The target is a DUF2505 domain-containing protein from Nocardioides.

Target sequence: MLWSDDLPSDMMSAMKFHKEIRFTGDLDTVFAMLTDKAFREKVAETAGADTWQVTVEERGDGVQAVVDTSQSTAGFPGPAVKVLGSHFDIHQEEDWTSRTEGTMLVTIPGKPGTVRGTVTLRQDGSEVVQTIDADIKVSIPLVGGKIEKLIGSAVGSVLKTQQSVGADWLAG

Starting antibody Fv, with heavy (HC) and light (LC) chains each numbered sequentially: VH: EVQLQQSGAELVRPGASVKLSCTASGFTITDYEMHWVKQRPEQGLEWIGRINTKEGDIRYAPKFQDKATITADTSSNTAYLQLSSLTSEDTAVYYCTRDLPGTQFYFDYWGQGTTLTVSS VL: DIQMTQTTSSLSASLGDRVTISCRASQDILDWLNWYQQKPDGTVKLLIYYAKYLESGVPSRFSGSGSGTDYSLTISNLEQEDIATYFCQQAYWYPYTFGGGTKLEIK

Folding the sequences together gives this model.
Amino acid sequence: MLWSDDLPSDMMSAMKFHKEIRFTGDLDTVFAMLTDKAFREKVAETAGADTWQVTVEERGDGVQAVVDTSQSTAGFPGPAVKVLGSHFDIHQEEDWTSRTEGTMLVTIPGKPGTVRGTVTLRQDGSEVVQTIDADIKVSIPLVGGKIEKLIGSAVGSVLKTQQSVGADWLAG
Amino acid sequence: EVQLQQSGAELVRPGASVKLSCTASGFTITDYEMHWVKQRPEQGLEWIGRINTKEGDIRYAPKFQDKATITADTSSNTAYLQLSSLTSEDTAVYYCTRDLPGTQFYFDYWGQGTTLTVSS
Amino acid sequence: DIQMTQTTSSLSASLGDRVTISCRASQDILDWLNWYQQKPDGTVKLLIYYAKYLESGVPSRFSGSGSGTDYSLTISNLEQEDIATYFCQQAYWYPYTFGGGTKLEIK
Repeated sequence: MLWSDDLPSDMMSAMKFHKEIRFTGDLDTVFAMLTDKAFREKVAETAGADTWQVTVEERGDGVQAVVDTSQSTAGFPGPAVKVLGSHFDIHQEEDWTSRTEGTMLVTIPGKPGTVRGTVTLRQDGSEVVQTIDADIKVSIPLVGGKIEKLIGSAVGSVLKTQQSVGADWLAG
Repeated sequence: EVQLQQSGAELVRPGASVKLSCTASGFTITDYEMHWVKQRPEQGLEWIGRINTKEGDIRYAPKFQDKATITADTSSNTAYLQLSSLTSEDTAVYYCTRDLPGTQFYFDYWGQGTTLTVSS
Repeated sequence: DIQMTQTTSSLSASLGDRVTISCRASQDILDWLNWYQQKPDGTVKLLIYYAKYLESGVPSRFSGSGSGTDYSLTISNLEQEDIATYFCQQAYWYPYTFGGGTKLEIK
């Protein structure tokens, strides 16, 4: 036997992630909420972070939101705990170039795994639709794809929390 | 070659404590997570817990939280399992094993096992 | 905790037979399932990891299959050295748990 098997190329590819969430209201009001420091703090708290630090800065005609959180892996599946440890930090950047278009990057300092993509807003009748299109990449042989799916589920859960917190925020 | 050499058989009385050892060769335990597994006749295998010496992280199965203490001495490349307040339920063979943190989710090498007998 | 069930505790087969050992999880474990062989002298070796991947040095007559809650280990062309107890183990949720074992004997 003259050569070892190469790793399949799809073991190193990113997982596609797509999610839409909805808020009742107009685009300007929802954008203001999504770029409001207190709103992002409430989402982090409600999603179960132990600590959070949020900054929101205007950048020319756009806005940058940075959300840094720390949390425990209590209640996580074992593979996620092995990758993340007992506690981990999340660094999230959103760079909005307009009220309707932005990019996002989520990293976990010192750990493998990134979420990189776009966030967009559109008005759909009485609702604003926030769309997340991203690649989730974990470069671990054989199991990277499985761990990417776990991350996708976690991101989806946080977005559901954001939708719920947003509904309360906008009602009141 | 990877080896996990466990300490010899123990015969102890109820109420005592015992400390079992597992010495690694062919790898450094700081690069791995070290695990302990209990096997009683007719009861199968039970995972006790693990230690990550590099991260200083220890995790126990809930039923062993108040029974077991896992430690390690990186200078001697040895993991330890201490069992306290021994009862007949602690009579078993105890295995040490390893996996590579963050990349392996299976136990690729096992020690030979240590027989513990708790007898009055 | 995730319960792992091997309903067959003991199995007898002849040399050359194909043998299948079953393992069921109490919930979906997403293929985080490993198989171990314990010889009569107590020696434990990994056979299969992540439901289907063969560990280096394990004979190709061993294979794993299944998904979700139902998994199997198959031994084709049974040999004398395969006398052992076989355990499945899930690595999806802490605490890690094992099946009760299936003891294989040659008749």

All structures and binding effects described here are computed, and none has been tested by experiment.

The first mutant combines HC R59I/D99H with LC D31N. HC Arg59 grazes target Val81, while HC Asp99 and LC Asp31 form salt bridges with target Lys82 and Lys146, respectively. The mutant is predicted to impair binding severely, and it cannot be placed reliably on the target. Histidine and asparagine lack the negative charge that complements a lysine, so loss of the salt bridges is a likely cause.

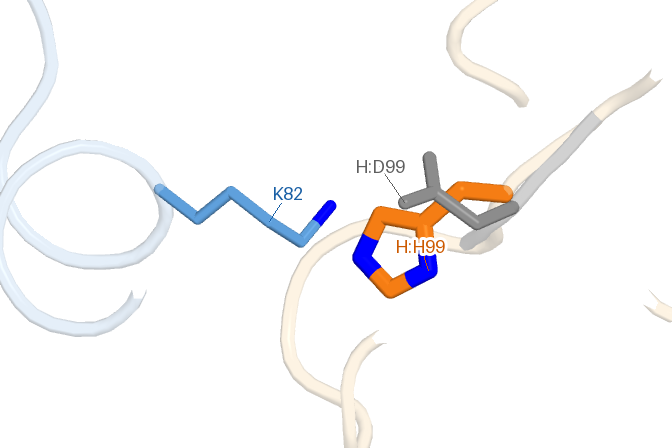
HC D99H near target Lys82, with the mutant laid onto the parent pose (old side chain gray, new side chain orange, target residues blue). The close-ups each come from a single predicted structure, whose polar contacts are dashed; a bond that most other predictions lack is treated as absent in the text.

In HC R50A with LC W32Q/Y94F, the substitutions fall at HC Arg50, which skims target Val81; LC Trp32, which lies against target Pro79, Val143, Lys146 and Ile147; and LC Tyr94, which meets target Gly78 and Val81. Computed binding goes down, with no dependable pose. Polar glutamine may cover the largely nonpolar patch poorly, although its effect is not isolated.

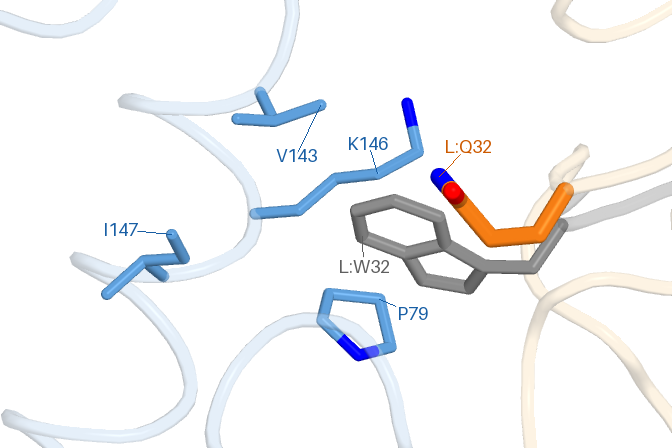
LC W32Q with target Pro79, Val143, Lys146 and Ile147.

HC R50V/P101D is paired with LC Y92I. HC Arg50 and Pro101 lie at the fringes of target Val81 and Lys82, respectively. LC Tyr92, in CDR-L3, rests on target Pro77 and Pro79 and makes a backbone-to-backbone hydrogen bond with target Gly78. This mutant ranks worse, and its position is uncertain. Removing a proline could loosen CDR-H3, and β-branched isoleucine could distort CDR-L3.

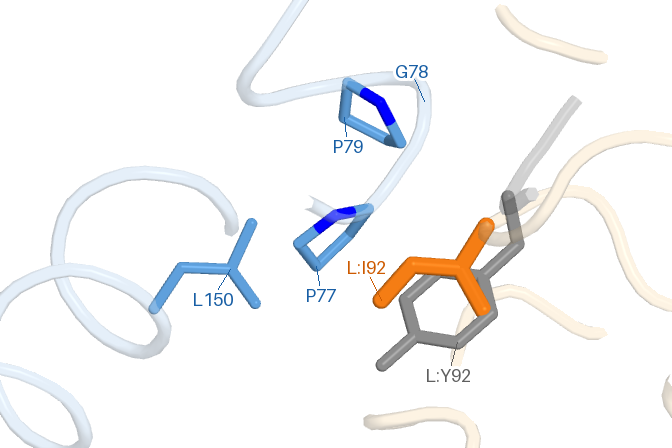
LC Y92I with target Pro77, Gly78, Pro79 and Leu150.

LC L30E/Y53F/Y92R alters the same tyrosine together with LC Leu30, which has a backbone hydrogen bond to target Lys146, and LC Tyr53, which contacts target Leu142. The combination is predicted to impair binding and yields no reliable complex. It may be costly to introduce charges near the target's prolines and Leu150.

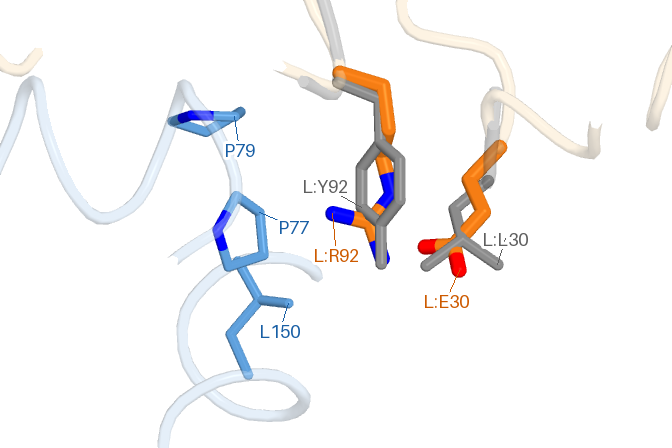
LC Y92R and L30E with target Pro77, Pro79 and Leu150.

HC D99E with LC W32I/Y92L lengthens the acid paired with target Lys82 and replaces the two aromatic residues that share target Pro79. Computed binding falls, and the new contacts cannot be assigned. Charge and hydrophobic character are conserved, which suggests that reach or shape matters at one or more of these positions.

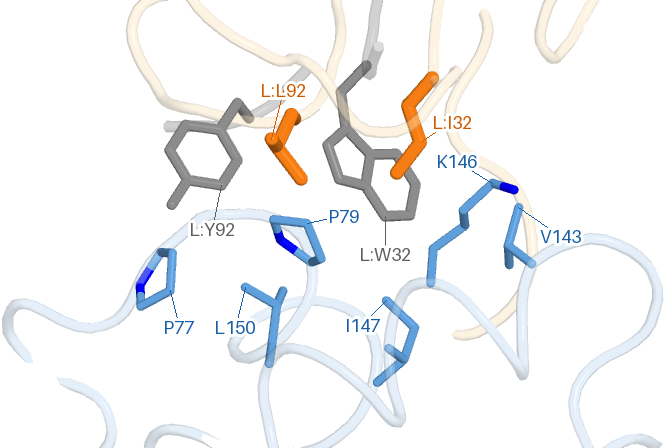
LC Y92L and W32I with target Pro77, Pro79, Val143, Lys146, Ile147 and Leu150.

LC W32F changes only the CDR-L1 tryptophan that covers target Pro79, Val143, Lys146 and Ile147. It is predicted to improve binding and becomes the parent sequence. LC Phe32 keeps these contacts except the one with target Ile147. A smaller ring that remains flat and nonpolar may fit more easily between the target's two helical segments.

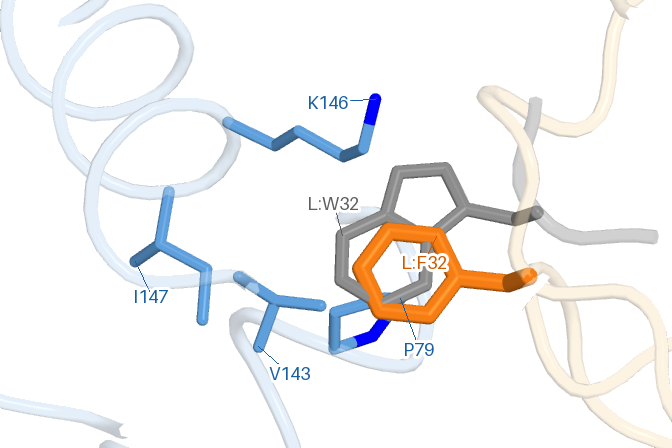
LC W32F with target Pro79, Val143, Lys146 and Ile147.

The next mutant carries HC R59K and LC D31L/W93F. HC Arg59 lightly contacts target Val81, LC Asp31 pairs with target Lys146, and LC Trp93 lies along the target loop formed by Gly75, Phe76 and Pro77. It ranks far worse than the parent sequence, with no well-defined pose. Leucine cannot preserve the salt bridge, and phenylalanine offers the loop less surface, so either may contribute.

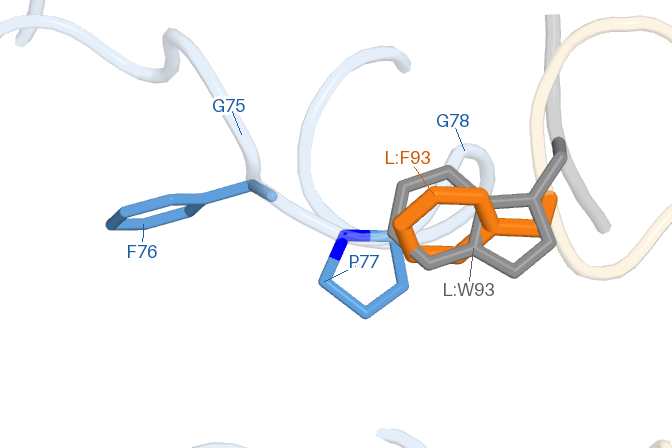
LC W93F with target Gly75, Phe76, Pro77 and Gly78.

HC F105M is combined with LC D31E/Y53H. In the parent sequence, HC Phe105 of CDR-H3 sits against target Pro79, Lys82, Val143 and Ile147, LC Asp31 bridges to target Lys146, and LC Tyr53 touches target Leu142. Computed binding goes up, and all three substitutions are carried forward. LC Glu31 retains the salt bridge and LC His53 the leucine contact, while HC Met105 touches only target Pro79 and Lys82. Flexible methionine or the longer acid might ease the fit, but the contacts do not explain the gain.

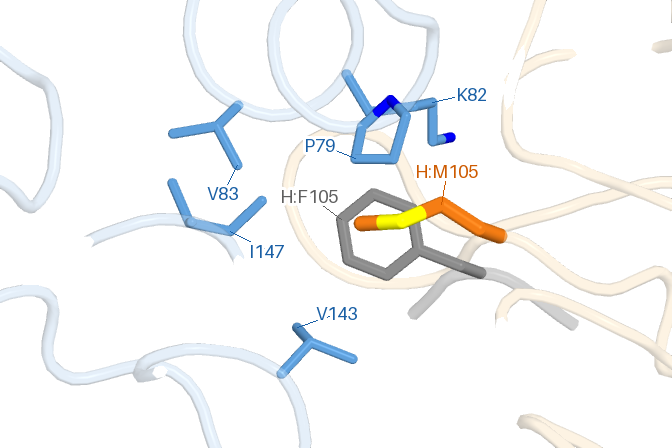
HC F105M with target Pro79, Lys82, Val83, Val143 and Ile147.

LC F32M/Y50S/Y96Q replaces LC Phe32, on target Pro79, Val143 and Lys146; LC Tyr50, on target Leu142 and Val143; and LC Tyr96, at the edge of target Lys82. Computed binding drops sharply, and the placement becomes unreliable. Removing these rings together probably strips away too much of the surface that meets the target's nonpolar side chains.

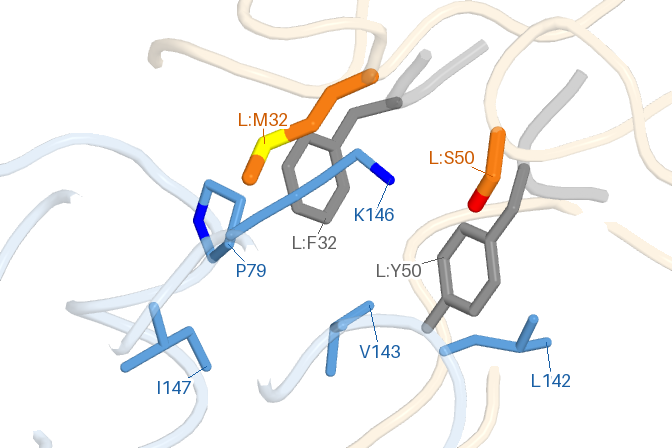
LC F32M and Y50S with target Pro79, Leu142, Val143, Lys146 and Ile147.

LC Y50I alone exchanges the CDR-L2 tyrosine over target Leu142 and Val143 for an aliphatic residue. It ranks about level with the parent sequence and is not retained. LC Ile50 leaves target Leu142 and contacts target Val143 and Lys146. Elsewhere, HC Glu55 gains a hydrogen bond to the backbone of target Ser86, HC Met105 reaches target Val143, and LC Leu30 meets target Leu150. These gains may offset the lost contact, and a ring appears dispensable here.

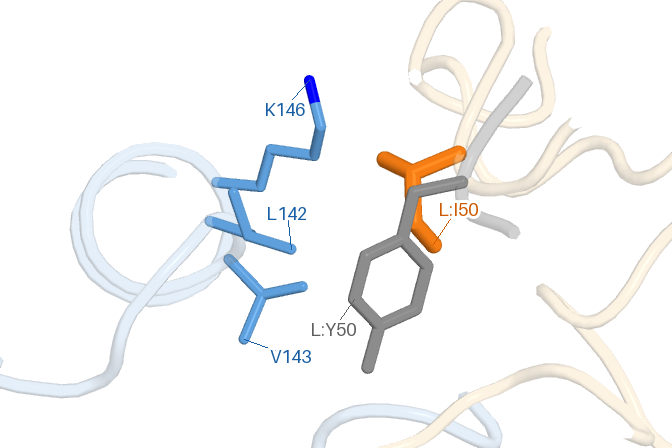
LC Y50I with target Leu142, Val143 and Lys146.

LC Y49W enlarges a framework residue that rests on target Leu142. The mutant ranks worse. LC Trp49 still contacts that leucine, and HC Glu55 gains the hydrogen bond to target Ser86, but LC Tyr50 loses its own contact with target Leu142. The bulkier indole may crowd its neighbor. The lost contact is an incomplete explanation, since LC Y50I gives it up without a net penalty.

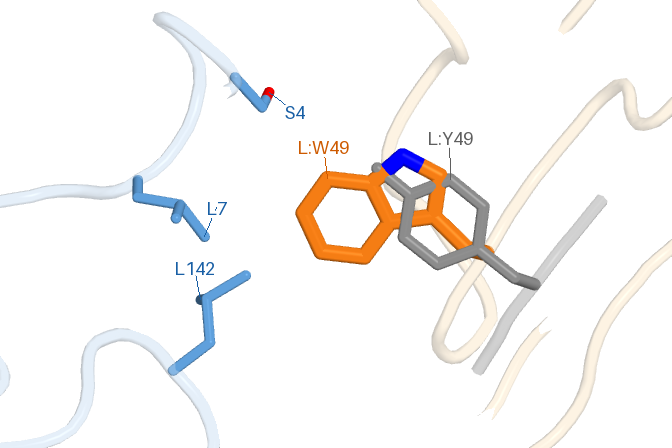
LC Y49W with target Ser4, Leu7 and Leu142.

HC M105L with LC E31D/F32I restores the shorter acid opposite target Lys146. It also replaces HC Met105, on target Pro79 and Lys82, and LC Phe32, on target Pro79, Val143 and Lys146. This mutant is predicted to impair binding greatly and has no trustworthy pose. Aspartate forms the salt bridge in earlier parent sequences, so the branched side chains beside target Pro79 are the likelier cause.

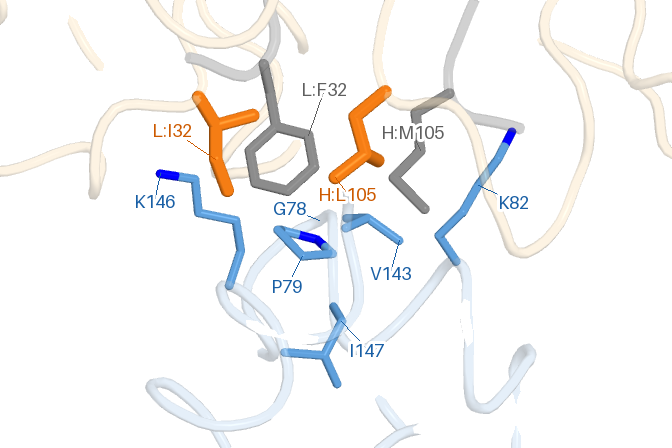
HC M105L and LC F32I with target Gly78, Pro79, Lys82, Val143, Lys146 and Ile147.

HC D99P with LC Y92S/Y96F changes the acid paired with target Lys82, the tyrosine spanning target Pro77 to Pro79, and a tyrosine that brushes target Lys82. It ranks much worse, and its contacts are unresolved. Proline removes the charge and may reshape CDR-H3, while serine offers little surface to the target's prolines.

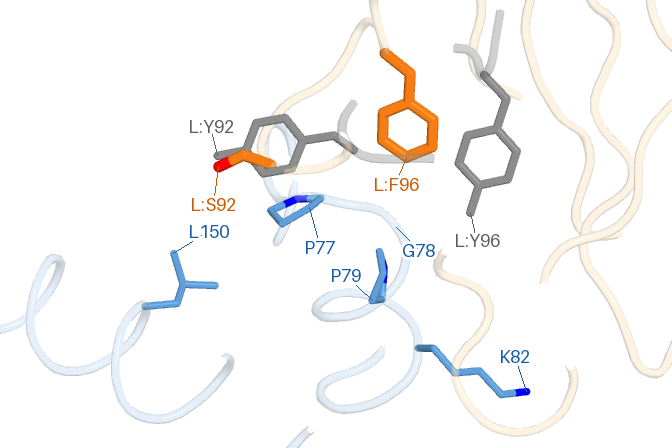
LC Y92S and Y96F with target Pro77, Gly78, Pro79, Lys82 and Leu150.

LC Y50I/A91Y/Y92L replaces LC Tyr50, on target Leu142 and Val143; LC Ala91, in marginal contact with target Gly78 and Pro79; and LC Tyr92, on target Pro77 to Pro79. The mutant is predicted to improve binding and becomes the parent sequence. LC Tyr91 lies against target Lys82. LC Leu92 keeps the backbone hydrogen bond to target Gly78 and the contact with Pro79, trading target Pro77 for Leu150. LC Ile50 only grazes target Val143 and Lys146, and LC Trp93 loses target Gly75. HC Glu55 settles against target Gly85 and Ser86, hydrogen bonding to the serine backbone. Because Y50I alone is neutral, the CDR-L3 pair probably contributes, perhaps by covering the lysine's aliphatic stem and reaching the leucine. The earlier decline of a mutant containing Y92L may therefore reflect its other substitutions or its different background.

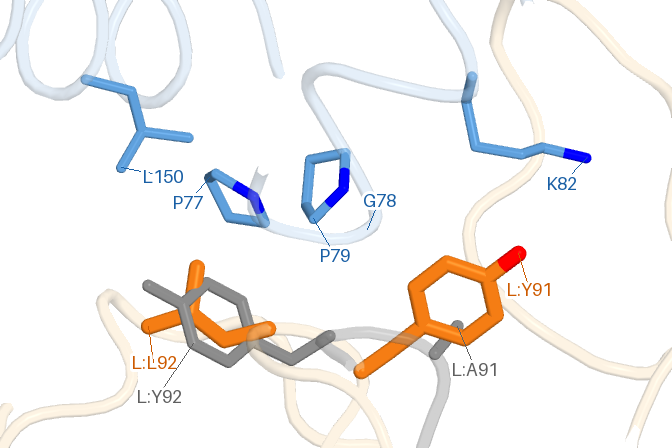
LC Y92L and A91Y with target Pro77, Gly78, Pro79, Lys82 and Leu150.

This mutant is the best design overall, differing from the start by HC F105M and LC D31E/W32F/Y50I/Y53H/A91Y/Y92L. It ranks far better than the starting antibody, and its modeled interface is of moderate confidence.

Final sequence: VH: EVQLQQSGAELVRPGASVKLSCTASGFTITDYEMHWVKQRPEQGLEWIGRINTKEGDIRYAPKFQDKATITADTSSNTAYLQLSSLTSEDTAVYYCTRDLPGTQMYFDYWGQGTTLTVSS VL: DIQMTQTTSSLSASLGDRVTISCRASQDILEFLNWYQQKPDGTVKLLIYIAKHLESGVPSRFSGSGSGTDYSLTISNLEQEDIATYFCQQYLWYPYTFGGGTKLEIK

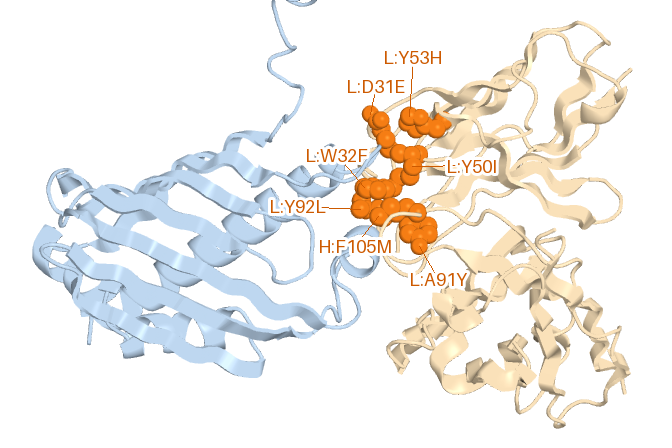
The whole final complex, with the target in pale blue, the antibody in pale orange and side chains that differ from the start as orange spheres.

The predictions favor acidic partners for two helical lysines of the target. Target Lys82 pairs with HC Glu33 and Asp99, makes hydrogen bonds with the CDR-H3 backbone and is flanked by LC Tyr91. Target Lys146 accepts either aspartate or glutamate at LC position 31, with glutamate in the best design.

Around target Pro79, Val143 and Leu150, the models favor nonpolar side chains of suitable shape: phenylalanine at LC 32, methionine at HC 105, and leucine at LC 30 and 92, with the CDR-L3 backbone bonded to target Gly78. At the margins, LC Trp93 covers target Phe76 and Pro77, while HC Arg59 and Glu55 supply hydrogen bonds to target Thr73 and Ser86. Contact with target Leu142 appears optional.

The predictions argue against tryptophan at LC 49 and prefer phenylalanine to tryptophan at LC 32. They also disfavor neutralizing HC 99 or LC 31, placing a nonaromatic residue at LC 32, or making LC 92 small or charged, although these cautions come only from mutants with several substitutions.